The starting design is a 77-residue helical minibinder set against dephospho-CoA kinase from Aerococcus. Every structure and binding outcome here is predicted by computation, and none is measured.

Target sequence: MTFHLGLTGSIATGKSSVSQHLKALGYPIVDADLGSRAVVEPGQPGLEAIRELFGEDYIFPNQTINRKKLGQLIFADDQARQQLNQALQPHIRQWISQETQAYEEAGHRLVVLDIPLLYEEGYQEICDQVMVVYCSESTQLDRLMARDQLSEAEAFQRICSQISIERKAEWADVLIDNGRDLGYTFQQVDAWLAISGFSPNPVAE

Starting binder: LKLFSLAALMAIPVLFPNPDEFSDKELRRLFMRFVRSRNGEEATEEQLEEEKENGVELSEEEEEMFRAMVSEIKNYQ

Predicted complex (target, then binder):
């Protein structure tokens, strides 16, 4: 009944521009980064996971995370960092599923799952199709170096920390070229919405 | 040298829910903990207190690595 569109890319390919465009058109967005923050709020299972892993000293009396103390640990200890990610991952997945279900129950025909690490974390399995926001690796490099004033070597290492955009392009159901101006990018998104039967959105602009 | 593993990328939204969670000085102190850890070094409480009060002095190479760290954090904001 509700179509699940996965939205992803790689560093500096411009996924956020496409996500914002879809949101501006009125389509519901399930944002995985918001899920990561939500699961560690007071009373949430991710907070309890942090308490069990690291102890009470990492949680303030008002049931919020001592982020400065946690940061000091995570930046100094690779094993602690891996433990945190492993402990939070199931709760983030459940948050995404719950948010998606809420939009389905509200009668939305399309839900966008905005997930930066979609393929790396295996989220393609819960999507009907995956839209990949693409630019060439050379464009990724140039954008990242200019944006963050990184050396070529450091920018290249960041790009290589994720599954390559070229590999994701091979897997994509829908490939959006963001190597030109944003008007060209949004034209491709709008064309897919129309061909797939989701445009016009019943909730008008 | 890789700054963050894939596993670390999932932790960034948890630590940095907004861009102002940590000041530049605080981020520089976090970065120095990372550098010391990679080098097998320890800081005395006096050194840590001095850095808290007076800031951290970074070499040119360390400044570049620090910018890469900040870039990683901003990518998930």
């Amino acid at each position: 009944m509700t179509f699940h569109l996965g939205l992803t890319g790689s560093i500096a390919t411009g996924k956020s521009s496409v996500s914002q465009h879809l949101k501006a058109l009125g389509y519901p967005i399930v944002d995985a980064d918001l899920g990561s923050r939500a699961v560690v709020e007071p009373g949430q299972p991710g907070l309890e996971a942090i308490r069990e892993l690291f102890g009470e000293d990492y949680i303030f009396p008002n049931q919020t995370i001592n982020r400065k103390k946690l940061g000091q640990l995570i930046f100094a200890d690779d094993q602690a960092r891996q433990q945190l990610n492993q402990a939070l991952q199931p709760h983030i997945r459940q948050w995404i599923s719950q948010e998606t279900q809420a939009y389905e129950e509200a009668g939305h025909r399309l839900v966008v799952l905005d997930i930066p690490l979609l393929y790396e974390e295996g989220y393609q399995e819960i999507c009907d199709q995956v839209m990949v926001v693409y630019c060439s690796e050379s464009t990724q490099l140039d954008r990242l170096m200019a944006r963050d004033q990184l050396s070529e070597a450091e920018a290249f290492q960041r790009i290589c920390s994720q599954i390559s955009i070229e590999r994701k392009a091979e897997w994509a159901d829908v490939l959006i070229d963001n190597g030109r101006d944003l008007g060209y990018t949004f034209q491709q998104v709008d064309a897919w919405l129309a061909i797939s039967g989701f445009s016009p959105n019943p909730v008008a602009e | 040298l890789k700054l963050f593993s894939l596993a670390a990328l999932m932790a960034i939204p948890v630590l940095f829910p907004n861009p102002d969670e940590f000041s530049d000085k605080e981020l520089r102190r976090l970065f120095m903990r990372f550098v010391r850890s990679r080098n097998g070094e320890e800081a005395t409480e006096e050194q840590l207190e001095e850095e808290k009060e007076n800031g951290v002095e970074l070499s040119e190479e360390e400044e570049e690595m620090f910018r890469a760290m900040v870039s990683e954090i901003k990518n998930y904001q």

The binder's first two helices gather around target Phe75, which meets binder Leu15, Phe16, Leu30 and Phe34, along with Phe4 and Met69. Binder Glu26 pairs with target Lys68, while helix 4 reaches target Asp148, Glu154 and Arg158. All edits are to the binder.

## Variant 1

Q: What does isoleucine 73 to tryptophan do in helix 4?

A: The predicted effect is negative. Ile73 has no consistent target contact, yet the variant cannot be placed reliably. The contacts do not explain this, though a bulky ring might disturb the binder's own packing.

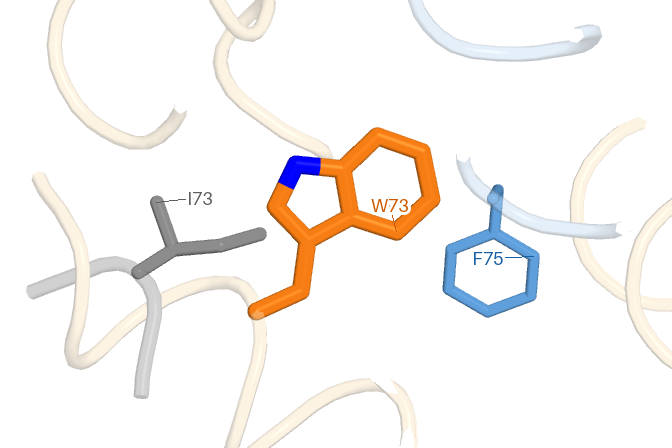
Isoleucine 73 to tryptophan near target Phe75, with the old side chain gray, the new one orange and target residues blue. The close-ups each come from a single predicted structure, whose polar contacts are dashed; only those that persist from model to model count as bonds in the text.

## Variant 2

Q: How does methionine 69 to valine, also in helix 4, fare?

A: It is far inferior by the score. Met69 rests against target Phe75, and with valine no convincing complex forms. A short, branched side chain probably cannot reach the ring.

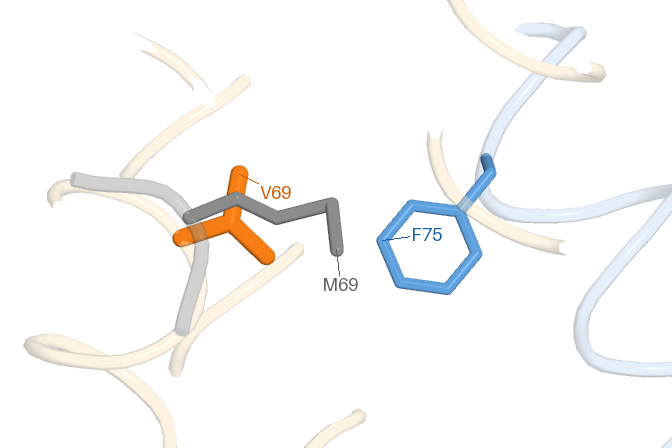
Methionine 69 to valine beside target Phe75.

## Variant 3

Q: What follows from proline 13 to tyrosine, glutamate 26 to lysine and asparagine 75 to tryptophan?

A: This is a much poorer predicted binder, with uncertain placement. Binder Pro13 had fitted against target Asp33 and Ser36, Glu26 had paired with target Lys68, and Asn75 had grazed target Ile11 and Arg147. Crowding and charge repulsion are both plausible, but cannot be separated.

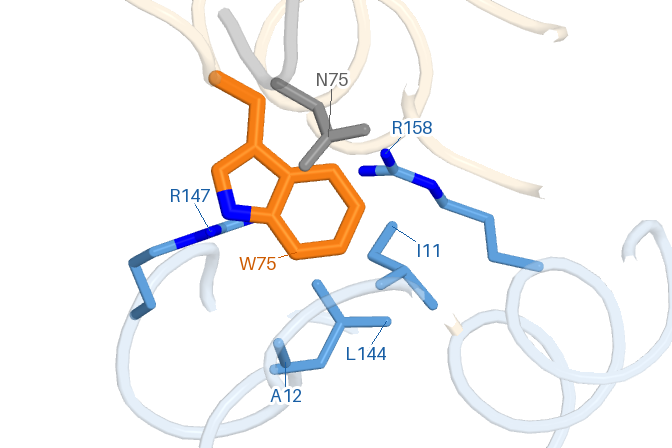
Asparagine 75 to tryptophan, overlaid on the earlier pose, near target Ile11, Arg147 and Arg158.

## Variant 4

Q: What about serine 37 to methionine in helix 2?

A: The variant is less likely to bind, by the model. Ser37 hydrogen-bonds to the backbone of target Ala76. Methionine lacks the hydroxyl and needs more room, which may explain why no dependable pose emerges.

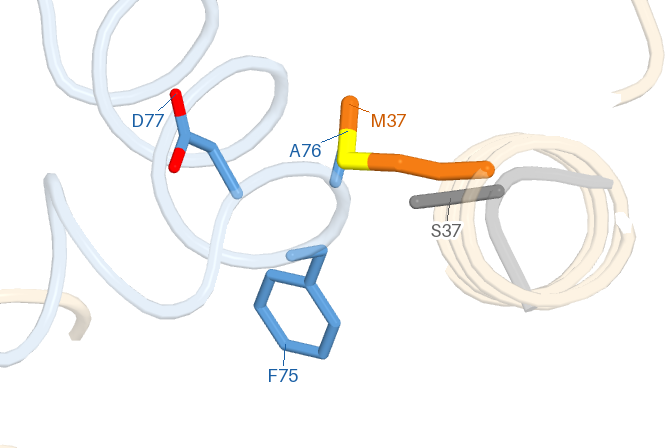
Serine 37 to methionine, overlaid on the earlier pose, near target Phe75, Ala76 and Asp77.

## Variant 5

Q: How does alanine 8 to leucine in helix 1 compare?

A: It is superior by the score and is carried forward. Alanine touches only target Arg81, whereas leucine also reaches Phe75, plausibly burying more of that hydrophobic ring. Binder Arg38 meanwhile loses both its salt bridge to target Asp78 and its unfavorable closeness to Arg81.

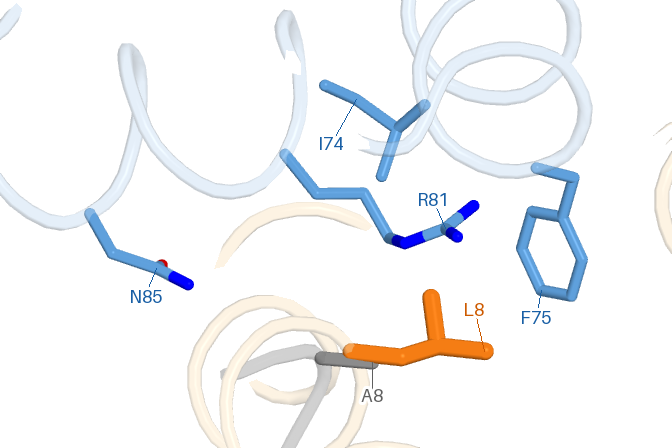
Alanine 8 to leucine among target Ile74, Phe75, Arg81 and Asn85.

## Variant 6

Q: What happens with valine 14 to glutamate and arginine 67 to lysine?

A: The predicted effect is strongly negative, leaving the pose unresolved. Val14, in helix 1, had nestled against target Ser36, Val40 and Leu88, while binder Arg67 only brushed target Leu150. Burying a charge at position 14 is the likelier problem, though neither edit is tested alone.

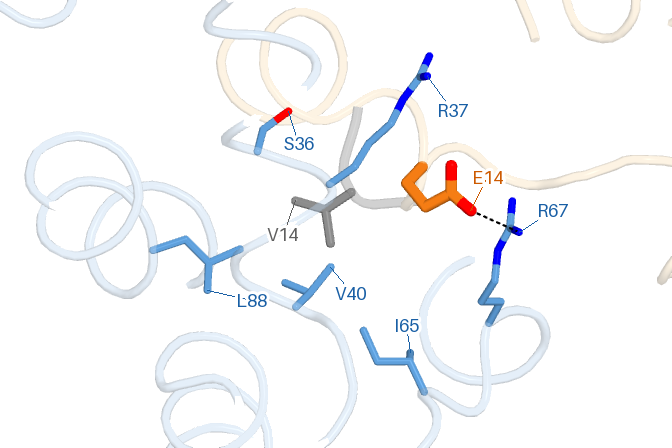
Valine 14 to glutamate near target Ser36, Val40 and Leu88.

## Variant 7

Q: And leucine 6 to asparagine, valine 14 to leucine and serine 37 to valine?

A: By the model, binding is far less likely, and no clear arrangement appears. Binder Leu6 had lain against target Leu117 and Glu120. Losing that nonpolar side chain, overfilling the Val14 pocket or removing the Ser37 hydroxyl could each contribute.

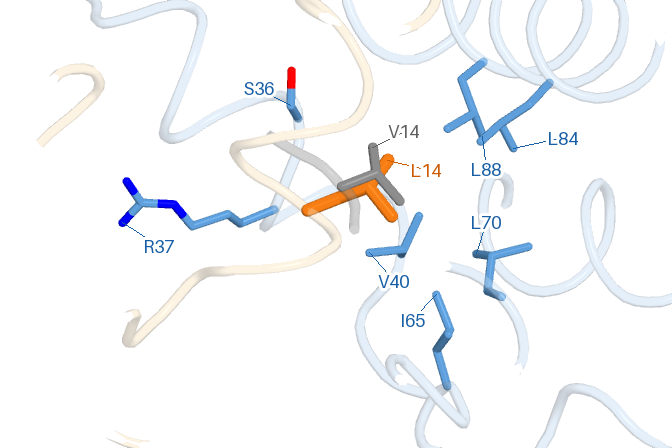
Valine 14 to leucine near target Val40, Leu70, Leu84 and Leu88.

## Variant 8

Q: What does phenylalanine 22 to tryptophan do in the loop before helix 2?

A: It gives a much better predicted binder and is kept. Both rings lie against target Arg67 and Lys68, but the broader indole may cover their long side chains more fully. The backbone of binder Glu21 also gains a hydrogen bond to target Lys68.

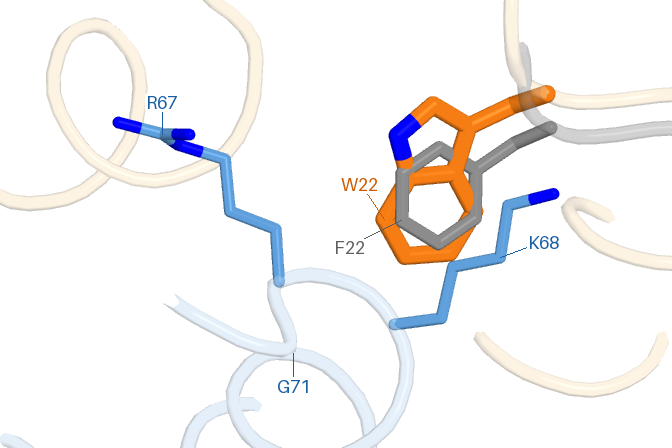
Phenylalanine 22 to tryptophan beside target Arg67, Lys68 and Gly71.

## Variant 9

Q: How do arginine 33 to alanine and tyrosine 76 to proline fare together?

A: The predicted effect is positive, and both stay. In helix 2, position 33 trades target Gln72 for Phe75 and Ala76. In the tail, position 76 leaves target Asp33 and hydrogen-bonds through its backbone to Arg158. A new backbone bond between binder Phe34 and target Phe75 suggests that helix 2 sits closer, but either edit could account for the gain.

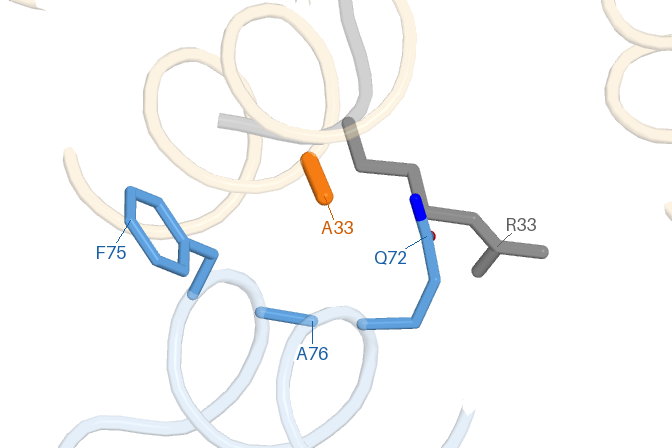
Arginine 33 to alanine near target Gln72, Phe75 and Ala76.

## Variant 10

Q: What comes of leucine 3 to proline in the opening loop?

A: It is about level by the score and is not adopted. Either residue only skims target Gln157, so little seems to be at stake.

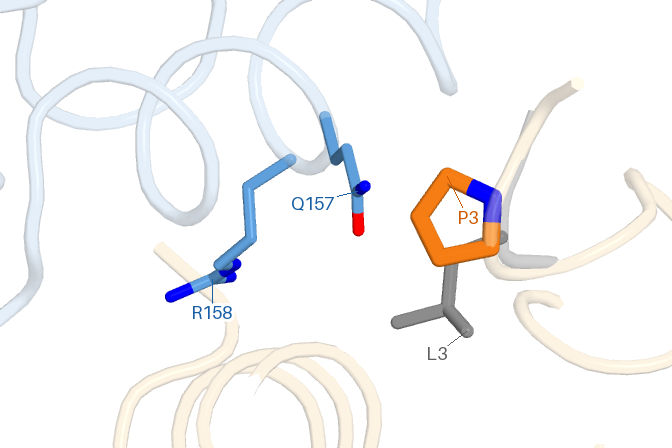
Leucine 3 to proline near target Gln157 and Arg158.

## Variant 11

Q: What about tryptophan 22 to glutamate with glutamate 64 to tyrosine?

A: By the score, this is far inferior to the best design so far. Glu22 forms a salt bridge with target Arg67, and Tyr64 lies against target Ser151 and Glu154. However, the indole's packing disappears, as does binder Val14's backbone bond to target Arg67. A charge pair may be a poor substitute for the ring, although the second edit clouds that inference.

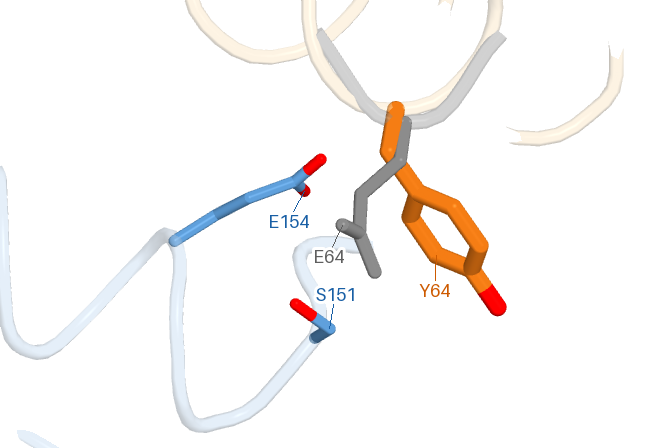
Glutamate 64 to tyrosine near target Ser151 and Glu154, with the old binder overlaid on the new pose.

## Variant 12

Q: How do the loop edits phenylalanine 16 to tyrosine and glutamate 21 to aspartate compare?

A: They make a much poorer predicted binder. Tyr16 still meets target Phe75, but binder Leu15 no longer does, and Asp21 loses the backbone bond to target Lys68. The added hydroxyl may unsettle the hydrophobic cluster, or the loop may shift.

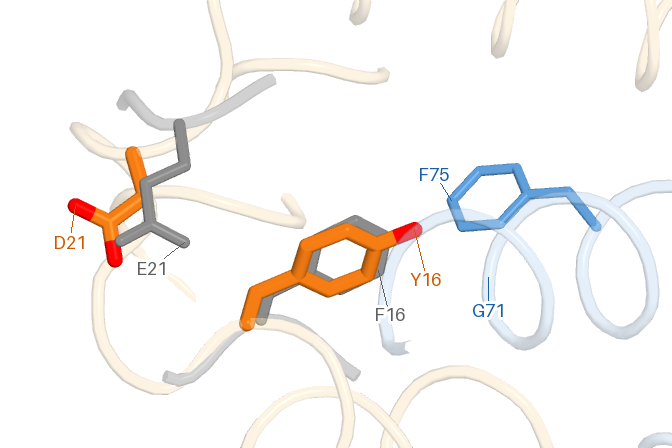
Phenylalanine 16 to tyrosine and glutamate 21 to aspartate, with target Gly71 and Phe75.

## Variant 13

Q: What follows from alanine 7 to glycine, leucine 15 to valine and phenylalanine 34 to valine?

A: The variant is far less likely to bind, by the model, and sits differently. Position 7 loses target Arg81 and Asn85. Both valines leave target Phe75, with Val15 moving to target Asn85 and Val34 to target Leu141, Glu152 and Phe156. Shrinking all three probably removes too much of the anchoring surface.

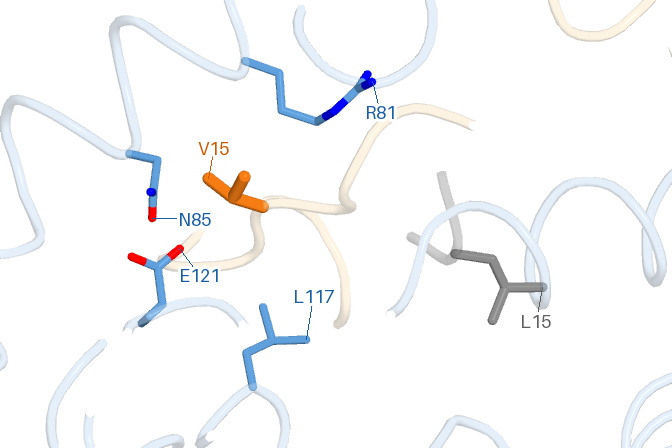
Leucine 15 to valine near target Arg81, Asn85 and Leu117, with the old binder overlaid on the new pose.

## Variant 14

Q: What happens with leucine 3 to proline, phenylalanine 34 to tyrosine and glutamate 64 to isoleucine?

A: The result is a better predicted binder, and all three are retained. Pro3 now meets target Cys160 and Ser161, while Tyr34 keeps target Phe75 and adds Arg81. Ile64 rests on target Ala153 and Glu154, removing a close pairing of negative charges. Proline alone made little difference earlier, which points toward the other edits or the combination.

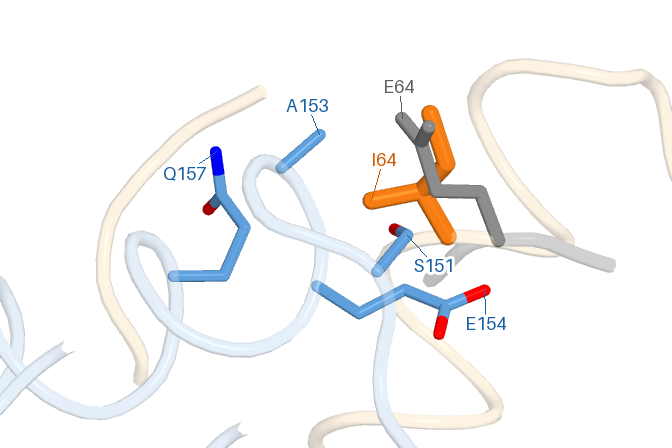
Glutamate 64 to isoleucine beside target Ala153 and Glu154.

## Variant 15

Q: What does phenylalanine 4 to leucine do in the opening loop?

A: The predicted effect is roughly neutral, so Phe4 stays. Leucine gives up the backbone bond and most of the contact with target Ser161, suggesting that these contribute little.

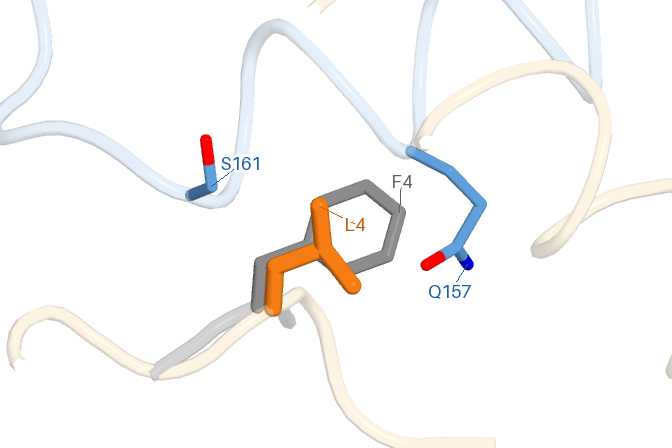
Phenylalanine 4 to leucine near target Gln157 and Ser161.

## Variant 16

Q: How do alanine 7 to proline, glutamate 21 to aspartate and glutamate 72 to tyrosine fare?

A: The variant is comparable by the score, and none is adopted. Pro7 preserves the contacts with target Arg81 and Asn85. Tyr72 swaps a salt bridge with target Arg158 for a hydrogen bond to Gln162. Asp21 holds target Lys68 this time, casting more suspicion on Tyr16 in variant 12.

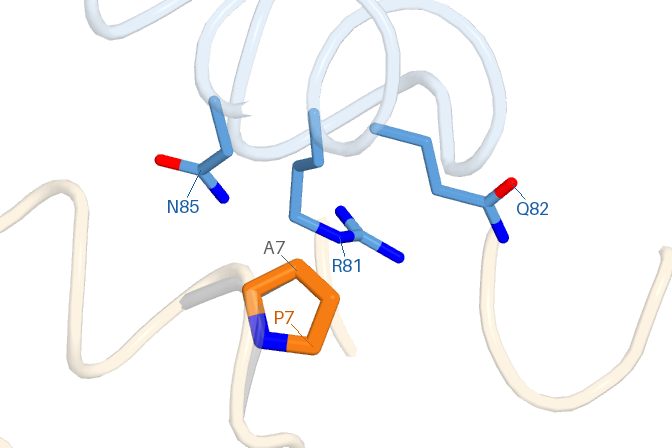
Alanine 7 to proline near target Arg81, Gln82 and Asn85.

## What the target wants

The best design overall is variant 14, a far better predicted binder than the start. It carries Pro3, Leu8, Trp22, Ala33, Tyr34, Ile64 and Pro76.

Final binder: LKPFSLALLMAIPVLFPNPDEWSDKELRRLFMAYVRSRNGEEATEEQLEEEKENGVELSEEEEIMFRAMVSEIKNPQ

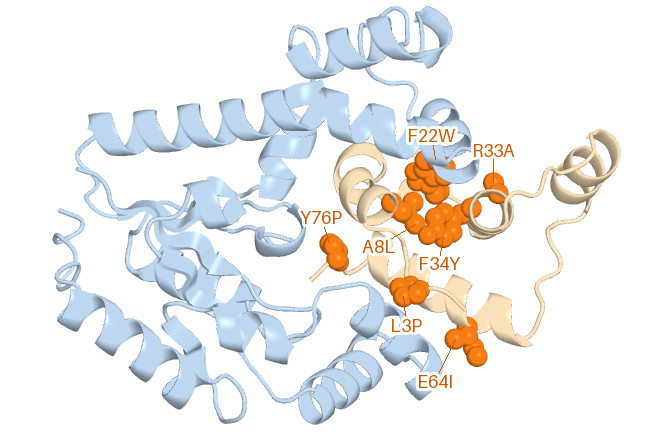
The final complex, with the target pale blue, the binder pale orange and side chains that differ from the start as orange spheres.

The predictions favor enclosing target Phe75 with binder leucines at 8, 15 and 30, aromatic rings at 16 and 34, and a long methionine at 69. They also favor a broad ring at binder position 22 against target Arg67 and Lys68, and a small hydrogen-bonding serine at 37. Combined edits suggest, less firmly, a compact nonpolar residue at 14, a small one at 33 and an uncharged one at 64, facing target Glu154.

The predictions argue against shortening binder Met69, enlarging Ser37 or placing tryptophan at 73. More tentatively, they disfavor charge or extra bulk at 14, a hydroxyl at 16, a positive residue facing target Lys68, and trimming the large side chains around target Phe75.